The target was a DUF1090 family protein from Helicobacter.

Target sequence: MNKIVMTFTMSLLSLNAGNLCDIKTKIIEQKISIAKQSNLKYTKEKLTIALNNHLKYCNDKDIIENQQKTINKLKDKLEDKEYDLQKAKFKGKDMDKISKLEQKVLDIKRELNLEISILELLKKEVNENNSKQL

Starting minibinder: MISQKTQIEKLQAELLELKEKFKKIDKKLDDAEGEDADELKERAESLEEMIIQYAFLLNQLIEEEEKKQ

Backbone model:
Amino acid sequence: MNKIVMTFTMSLLSLNAGNLCDIKTKIIEQKISIAKQSNLKYTKEKLTIALNNHLKYCNDKDIIENQQKTINKLKDKLEDKEYDLQKAKFKGKDMDKISKLEQKVLDIKRELNLEISILELLKKEVNENNSKQL
Amino acid sequence: MISQKTQIEKLQAELLELKEKFKKIDKKLDDAEGEDADELKERAESLEEMIIQYAFLLNQLIEEEEKKQ
């Protein structure tokens, strides 16, 4: 309880982007590097815009909340797709459709696990900042 | 649960499949116009996003596996 209060107080005293923003910056930069290495065409500009907006507007206070919102949207998407898969199995759809739905469910689960790992990394950084400030 | 090396190998195969799907869509975009081109572009962007996510996850898993030495 006291650590949470002190973390909130220290966040209010911070005047600019801190360690959480730096973590997100590295993640976006790694994604841009992957896009370049894979010769991707359509997302590179989108990632560059996202990086510039992040550098300009990032606030450590909002990072955890926004990451949680992303995770919640993925959980909803997963539930919807799992329902679609169960419905297809009950109706006896062909194996091609079931296999495609299974792959979509797996893709969403992997994306969700990645975003959860990012949230855990961000929360770990908050705890380390608390230890340094105490 | 699947070993981390087996998970890496499975993700590498899936990433290759995603890249092949992307190549096919990208080639179709060369000849597409209007609403057909918009739909193919959305699919290509979705494939690119999956390629990036899979490669990012793979890089993390490979790094973790190398640290176990």
């Amino acid at each position: 309880m006291n650590k949470i209060v002190m973390t909130f107080t220290m966040s209010l005293l911070s005047l600019n982007a801190g360690n959480l923003c730096d973590i997100k910056t590295k993640i976006i930069e790694q994604k841009i590097s992957i896009a370049k290495q894979s010769n991707l065409k359509y997302t590179k500009e989108k990632l560059t815009i996202a990086l510039n907006n992040h550098l300009k507007y990032c606030n450590d206070k909002d990072i955890i909340e926004n990451q949680q919102k992303t995770i919640n949207k993925l959980k909803d998407k997963l539930e919807d797709k799992e329902y679609d898969l169960q419905k297809a199995k009950f109706k006896g759809k062909d194996m091609d459709k079931i296999s495609k739905l299974e792959q979509k469910v797996l893709d969403i689960k992997r994306e969700l696990n990645l975003e959860i790992s990012i949230l855990e990394l961000l929360k770990k950084e908050v705890n380390e900042n608390n230890s340094k400030q105490l | 649960m699947i070993s981390q090396k087996t998970q890496i190998e499975k993700l590498q195969a899936e990433l290759l499949e995603l890249k092949e799907k992307f190549k096919k869509i990208d080639k179709k975009l060369d000849d597409a116009e209007g609403e057909d081109a918009d739909e193919l572009k959305e699919r290509a962007e979705s494939l690119e996003e999956m390629i990036i996510q899979y490669a990012f996850l793979l890089n993390q898993l490979i790094e973790e596996e190398e640290k176990k030495q």

All structures and binding effects described here were predicted by computer rather than measured at the bench.

Trial 1 made E45D in the binder's second helix, where Glu45 had packed on the target's Tyr42. The variant underperformed the starting design in silico. Asp45 formed a salt bridge with target Lys46 but gave up the Tyr42 packing, which was probably the more useful contact.

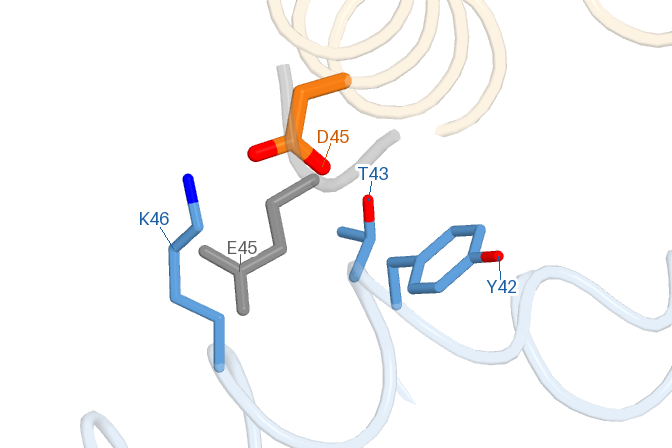
E45D beside target Tyr42, Thr43 and Lys46, with the old side chain gray, the new one orange and target residues blue. Dashes in these pictures mark polar contacts in a single prediction; the text goes by what most predictions agree on, which may be fewer bonds.

Trial 2, Q53G, removed a second-helix side chain that lay against target Leu114. This was expected to enhance affinity, and the variant became the parent. Gly53 hardly reached Leu114, but the binder shifted: its Glu17 and Leu18 met target Arg110, and its Ile52 met target Ile34. Losing the side chain may have let the helices settle more favorably.

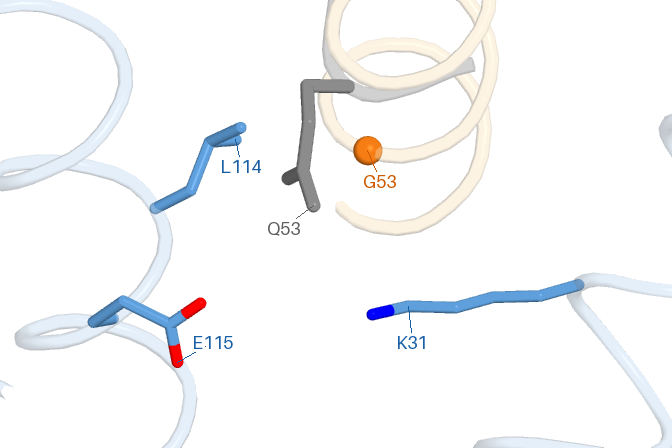
Q53G with target Lys31, Leu114 and Glu115.

Trial 3 paired E17L with E45S. In the parent, first-helix Glu17 formed a salt bridge with target Arg110, while Glu45 touched target Tyr42 and paired with Lys46. The combination underperformed in silico. Both replacements only grazed the target, so the lost salt bridges or the lost packing could have been responsible.

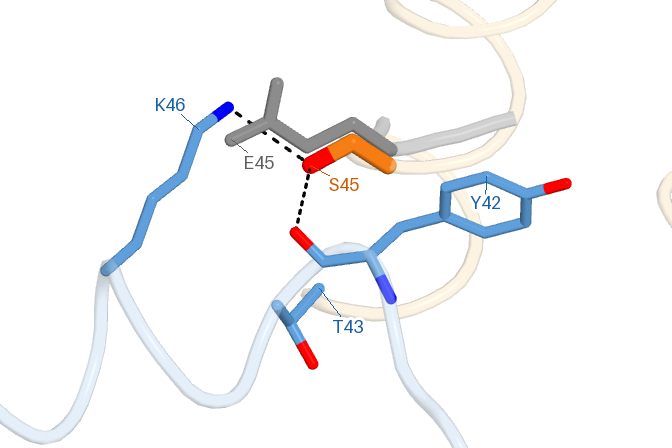
E45S with target Tyr42, Thr43 and Lys46.

Trial 4 tested K19I at a first-helix position with no steady target contact. The substitution was expected to reduce affinity. Ile19 made no steady contact either, and although binder Tyr54 came off target Arg110, the contacts offered no clear explanation.

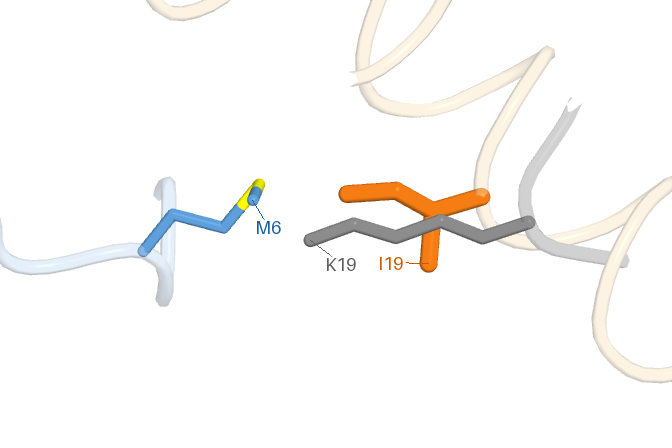
K19I with target Met6.

Trial 5 combined A44E and E48L in the second helix. Ala44 rested on target Tyr42. Glu48 packed along the target's Leu40 to Thr43, hydrogen bonding to the backbone of Lys41, Tyr42 and Thr43 and to the Thr43 side chain. The variant underperformed badly in silico, and no reliable complex emerged. Leucine cannot make those hydrogen bonds, a likely cause, though Glu44 may also have interfered.

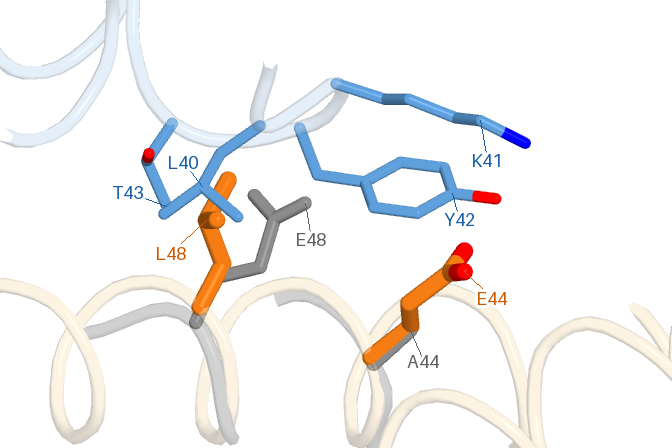
E48L and A44E laid onto the parent's pose, with target Leu40, Lys41, Tyr42 and Thr43.

Trial 6 made A44L, again next to target Tyr42, and F56E, whose phenylalanine packed on target Leu12, Ile27, Gln30 and Leu121. A large reduction in affinity was expected, and the binder could not be placed with confidence. A charge in that mostly hydrophobic patch was a plausible culprit, but so was extra bulk at position 44.

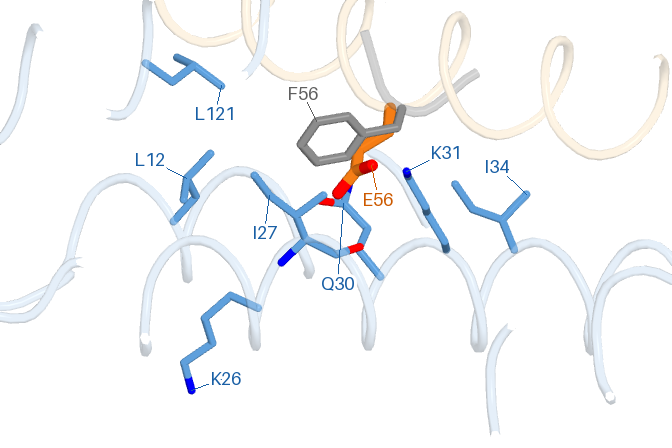
F56E with target Leu12, Ile27, Gln30 and Leu121 among its neighbors.

Trial 7 brought together L29R, E48Q and Y54K. Leu29 brushed target Tyr42, Glu48 held its hydrogen-bond network, and Tyr54 lay on target Arg110 and Leu114. In silico, the variant underperformed the parent by a wide margin, with no dependable pose. Glutamine keeps glutamate's shape but loses its charge and one acceptor oxygen, which might have weakened the network. The other two substitutions could not be excluded.

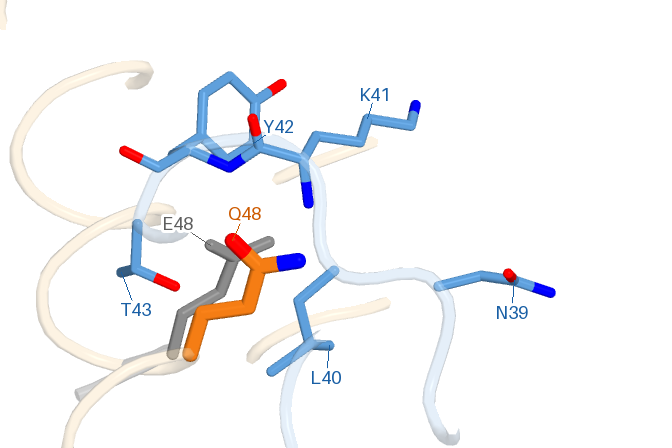
E48Q laid onto the parent's pose, with target Asn39 through Thr43.

Trial 8 joined E45H to S46T. Glu45 contacted target Tyr42 and Lys46, while Ser46 had no steady partner. The pair was expected to reduce affinity. His45 kept the Tyr42 packing without the salt bridge, and Thr46 pressed on target Asp107. Either change might have carried the cost.

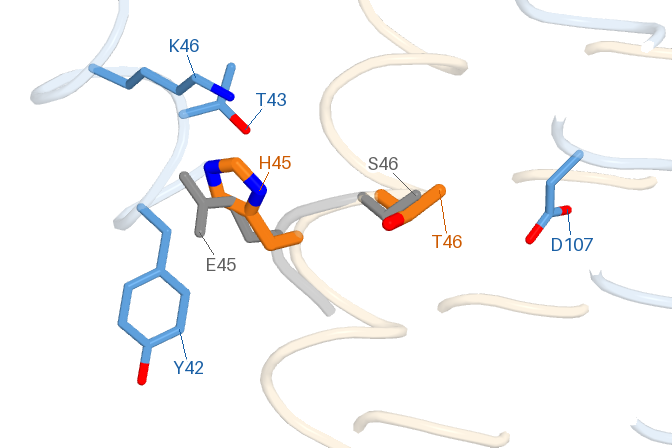
E45H and S46T with target Tyr42, Thr43, Lys46 and Asp107.

Trial 9 changed only the glutamate bonded to the target's Lys41 to Thr43 backbone, with E48R. It underperformed severely in silico and gave no trustworthy pose. This isolated position 48 as important. Exposed backbone NH groups suit a carboxylate, and arginine, a longer, positive hydrogen-bond donor, presumably could not stand in.

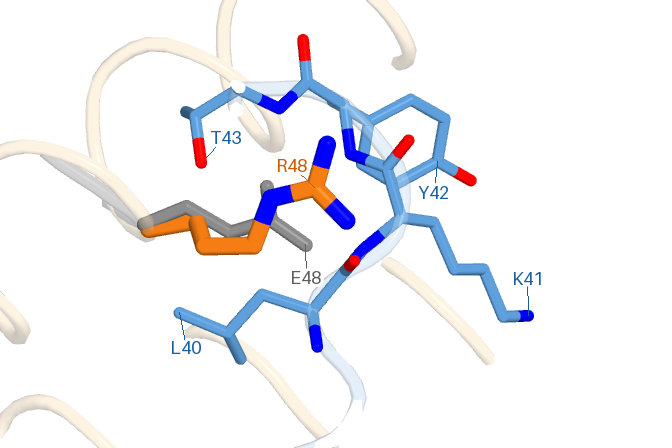
E48R laid onto the parent's pose, with target Leu40, Lys41, Tyr42 and Thr43.

Trial 10 introduced E48Y, L57W and Q60M along the second helix. Besides Glu48's network, the old residues supplied Leu57 packing on target Leu114 and Ser117, and Gln60 packing on target Leu12. Affinity was expected to fall sharply. In a shifted pose, Tyr48 bonded to the target's Lys31 backbone and packed around Ile34 and Leu40, Trp57 extended to target Leu121, and Met60 made only glancing contact. The new packing apparently could not replace the original hydrogen bonds, although the three effects were not separated.

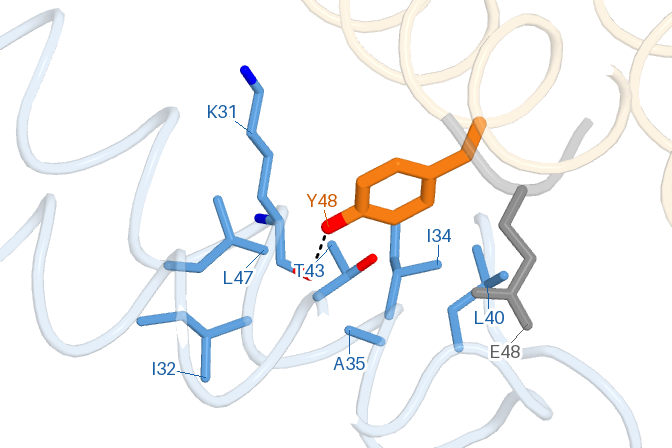
E48Y with target Lys31, Ile34, Ala35, Leu40 and Leu47 among the surrounding residues.

Trial 11 applied E17K, L18N and Y54K to three residues that all touched target Arg110, Glu17 through a salt bridge and the others through packing. Tyr54 also lay on target Leu114. The variant outperformed the parent in silico and replaced it. The pose moved, Lys17 and Asn18 had no steady contacts, and binder Leu11 took up packing on Arg110. Lys54 formed a salt bridge with target Asp107, which may have outweighed its closeness to the positive Arg110, but the gain belonged to the trio. Its presence here suggested that Y54K alone did not explain trial 7.

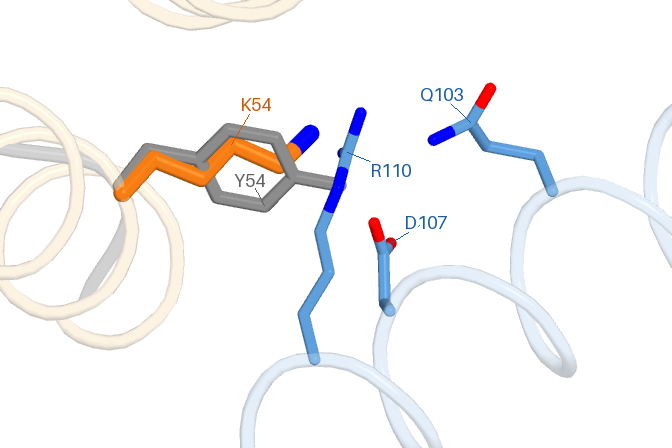
Y54K with target Gln103, Asp107 and Arg110, the old binder laid onto the new pose.

Trial 12 made two conservative substitutions, I52V and L57I. Ile52 packed on target Lys31, Ala35 and Leu40, and Leu57 on target Arg110. Together they were expected to enhance affinity, and both were carried forward. Val52 traded Leu40 for target Ile34 and Thr43, while Ile57 added Leu114. Binder Lys10 reached target Leu106 as binder Asp26 let go of target Lys41. The reshaped hydrophobic side chains probably fitted the target's helices better.

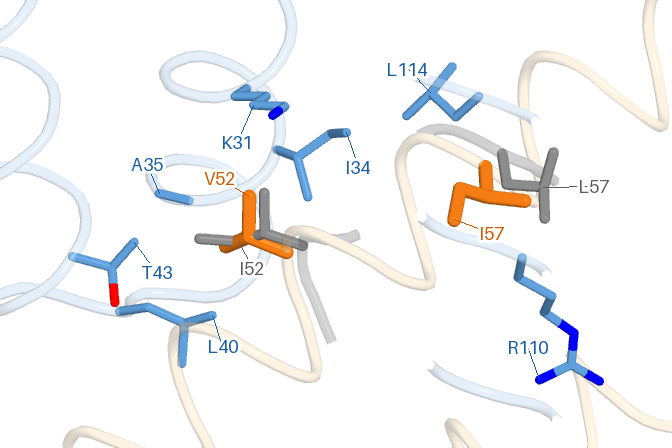
I52V and L57I with target Lys31, Ile34, Ala35, Leu40, Thr43, Arg110 and Leu114.

Trial 13 comprised L11R, E48D and I51N. Leu11 packed on target Arg110, Glu48 bonded to target Tyr42 and Thr43, and Ile51 covered target Leu40. The result underperformed heavily in silico, leaving the pose uncertain. Aspartate may have been too short for the network, but placing arginine near arginine or a polar group against leucine could also have hurt.

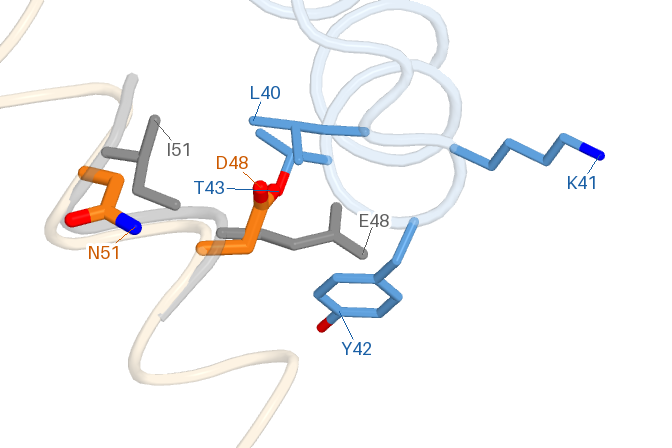
E48D and I51N laid onto the parent's pose, with target Leu40, Lys41, Tyr42 and Thr43.

Trial 14 grouped K27A, E45N and E49G. Lys27 had no steady contact, Glu45 packed on target Tyr42, and Glu49 paired with target Lys46. Expected affinity was about unchanged, so the parent stayed. Ala27 remained out of contact, Asn45 kept the Tyr42 packing, and Gly49 just skimmed target Thr43. The Lys46 salt bridge seemed dispensable in this combination.

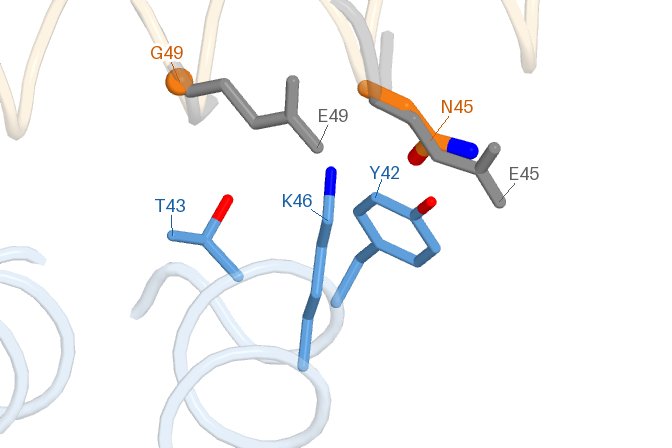
E45N and E49G with target Tyr42, Thr43 and Lys46.

Trial 15, K54F, replaced the lysine that paired with target Asp107 near Arg110. This was expected to reduce affinity greatly. Phe54 packed on target Leu114, the pose shifted, and binder Lys10, Leu11 and Glu14 lost contacts with the target's Gln103 to Arg110 stretch. The salt bridge had likely helped hold that arrangement.

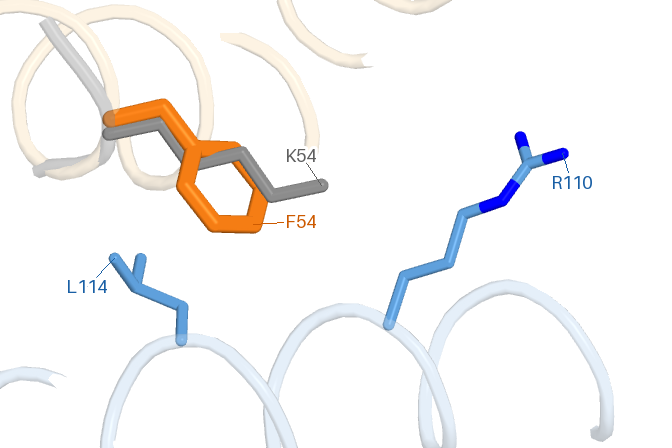
K54F with target Arg110 and Leu114, the old binder laid onto the new pose.

Trial 16 tried M50F at a second-helix residue without a steady target contact. The variant markedly underperformed in silico. Phe50 pressed on target Asp107, and the binder moved, pulling its Val52 and Phe56 off target Ile34. The rigid ring probably acted as a wedge beside a charged residue.

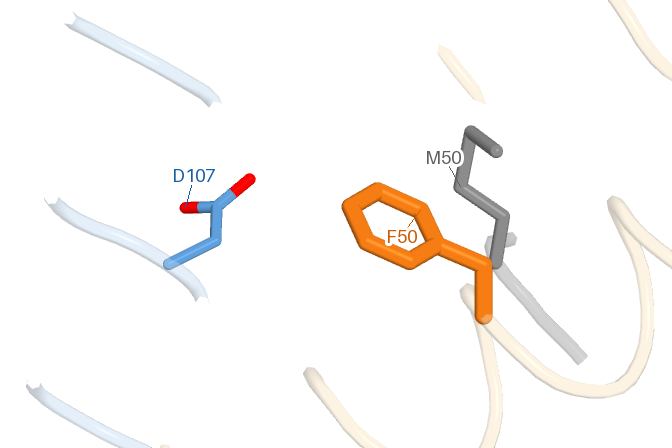
M50F with target Asp107.

Trial 17 made E45N alone, at the glutamate resting on target Tyr42. It roughly matched the parent in silico and was not kept. Asn45 preserved the packing that Asp45 had lost in trial 1, suggesting that this contact mattered more than charge in this parent.

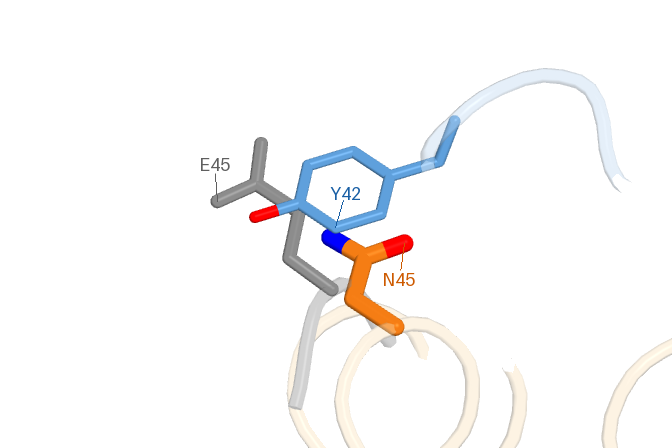
E45N with target Tyr42.

The best design came from trial 12 and carried E17K, L18N, I52V, Q53G, Y54K and L57I. It far outperformed the start in silico, with a confidently predicted interface.

Final sequence: MISQKTQIEKLQAELLKNKEKFKKIDKKLDDAEGEDADELKERAESLEEMIVGKAFILNQLIEEEEKKQ

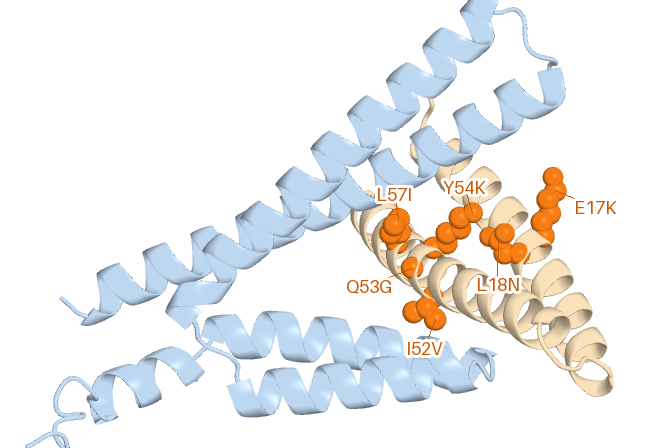
The final complex, with the target pale blue, the binder pale orange and side chains that differ from the start as orange spheres.

The predictions favored, above all, glutamate at binder position 48, hydrogen bonded to target Tyr42 and Thr43. Every variant that replaced it fared far worse, although only arginine was tested alone. They also favored hydrophobic binder residues in the middle of the interface: Ile51 on target Leu40, Val52 and Phe56 around target Ile34, and Ile57 on target Leu114, with glycine at 53 apparently leaving room for the fit. On the target's charged helix, the preferred arrangement had binder Lys54 paired with Asp107 and binder Leu11 and Glu14 against Arg110. Binder position 45 accepted glutamate or asparagine against target Tyr42. The predictions argued against phenylalanine at 50 or 54 and, less firmly because other substitutions came along, against larger residues at 44 and polar or charged ones at 51 and 56.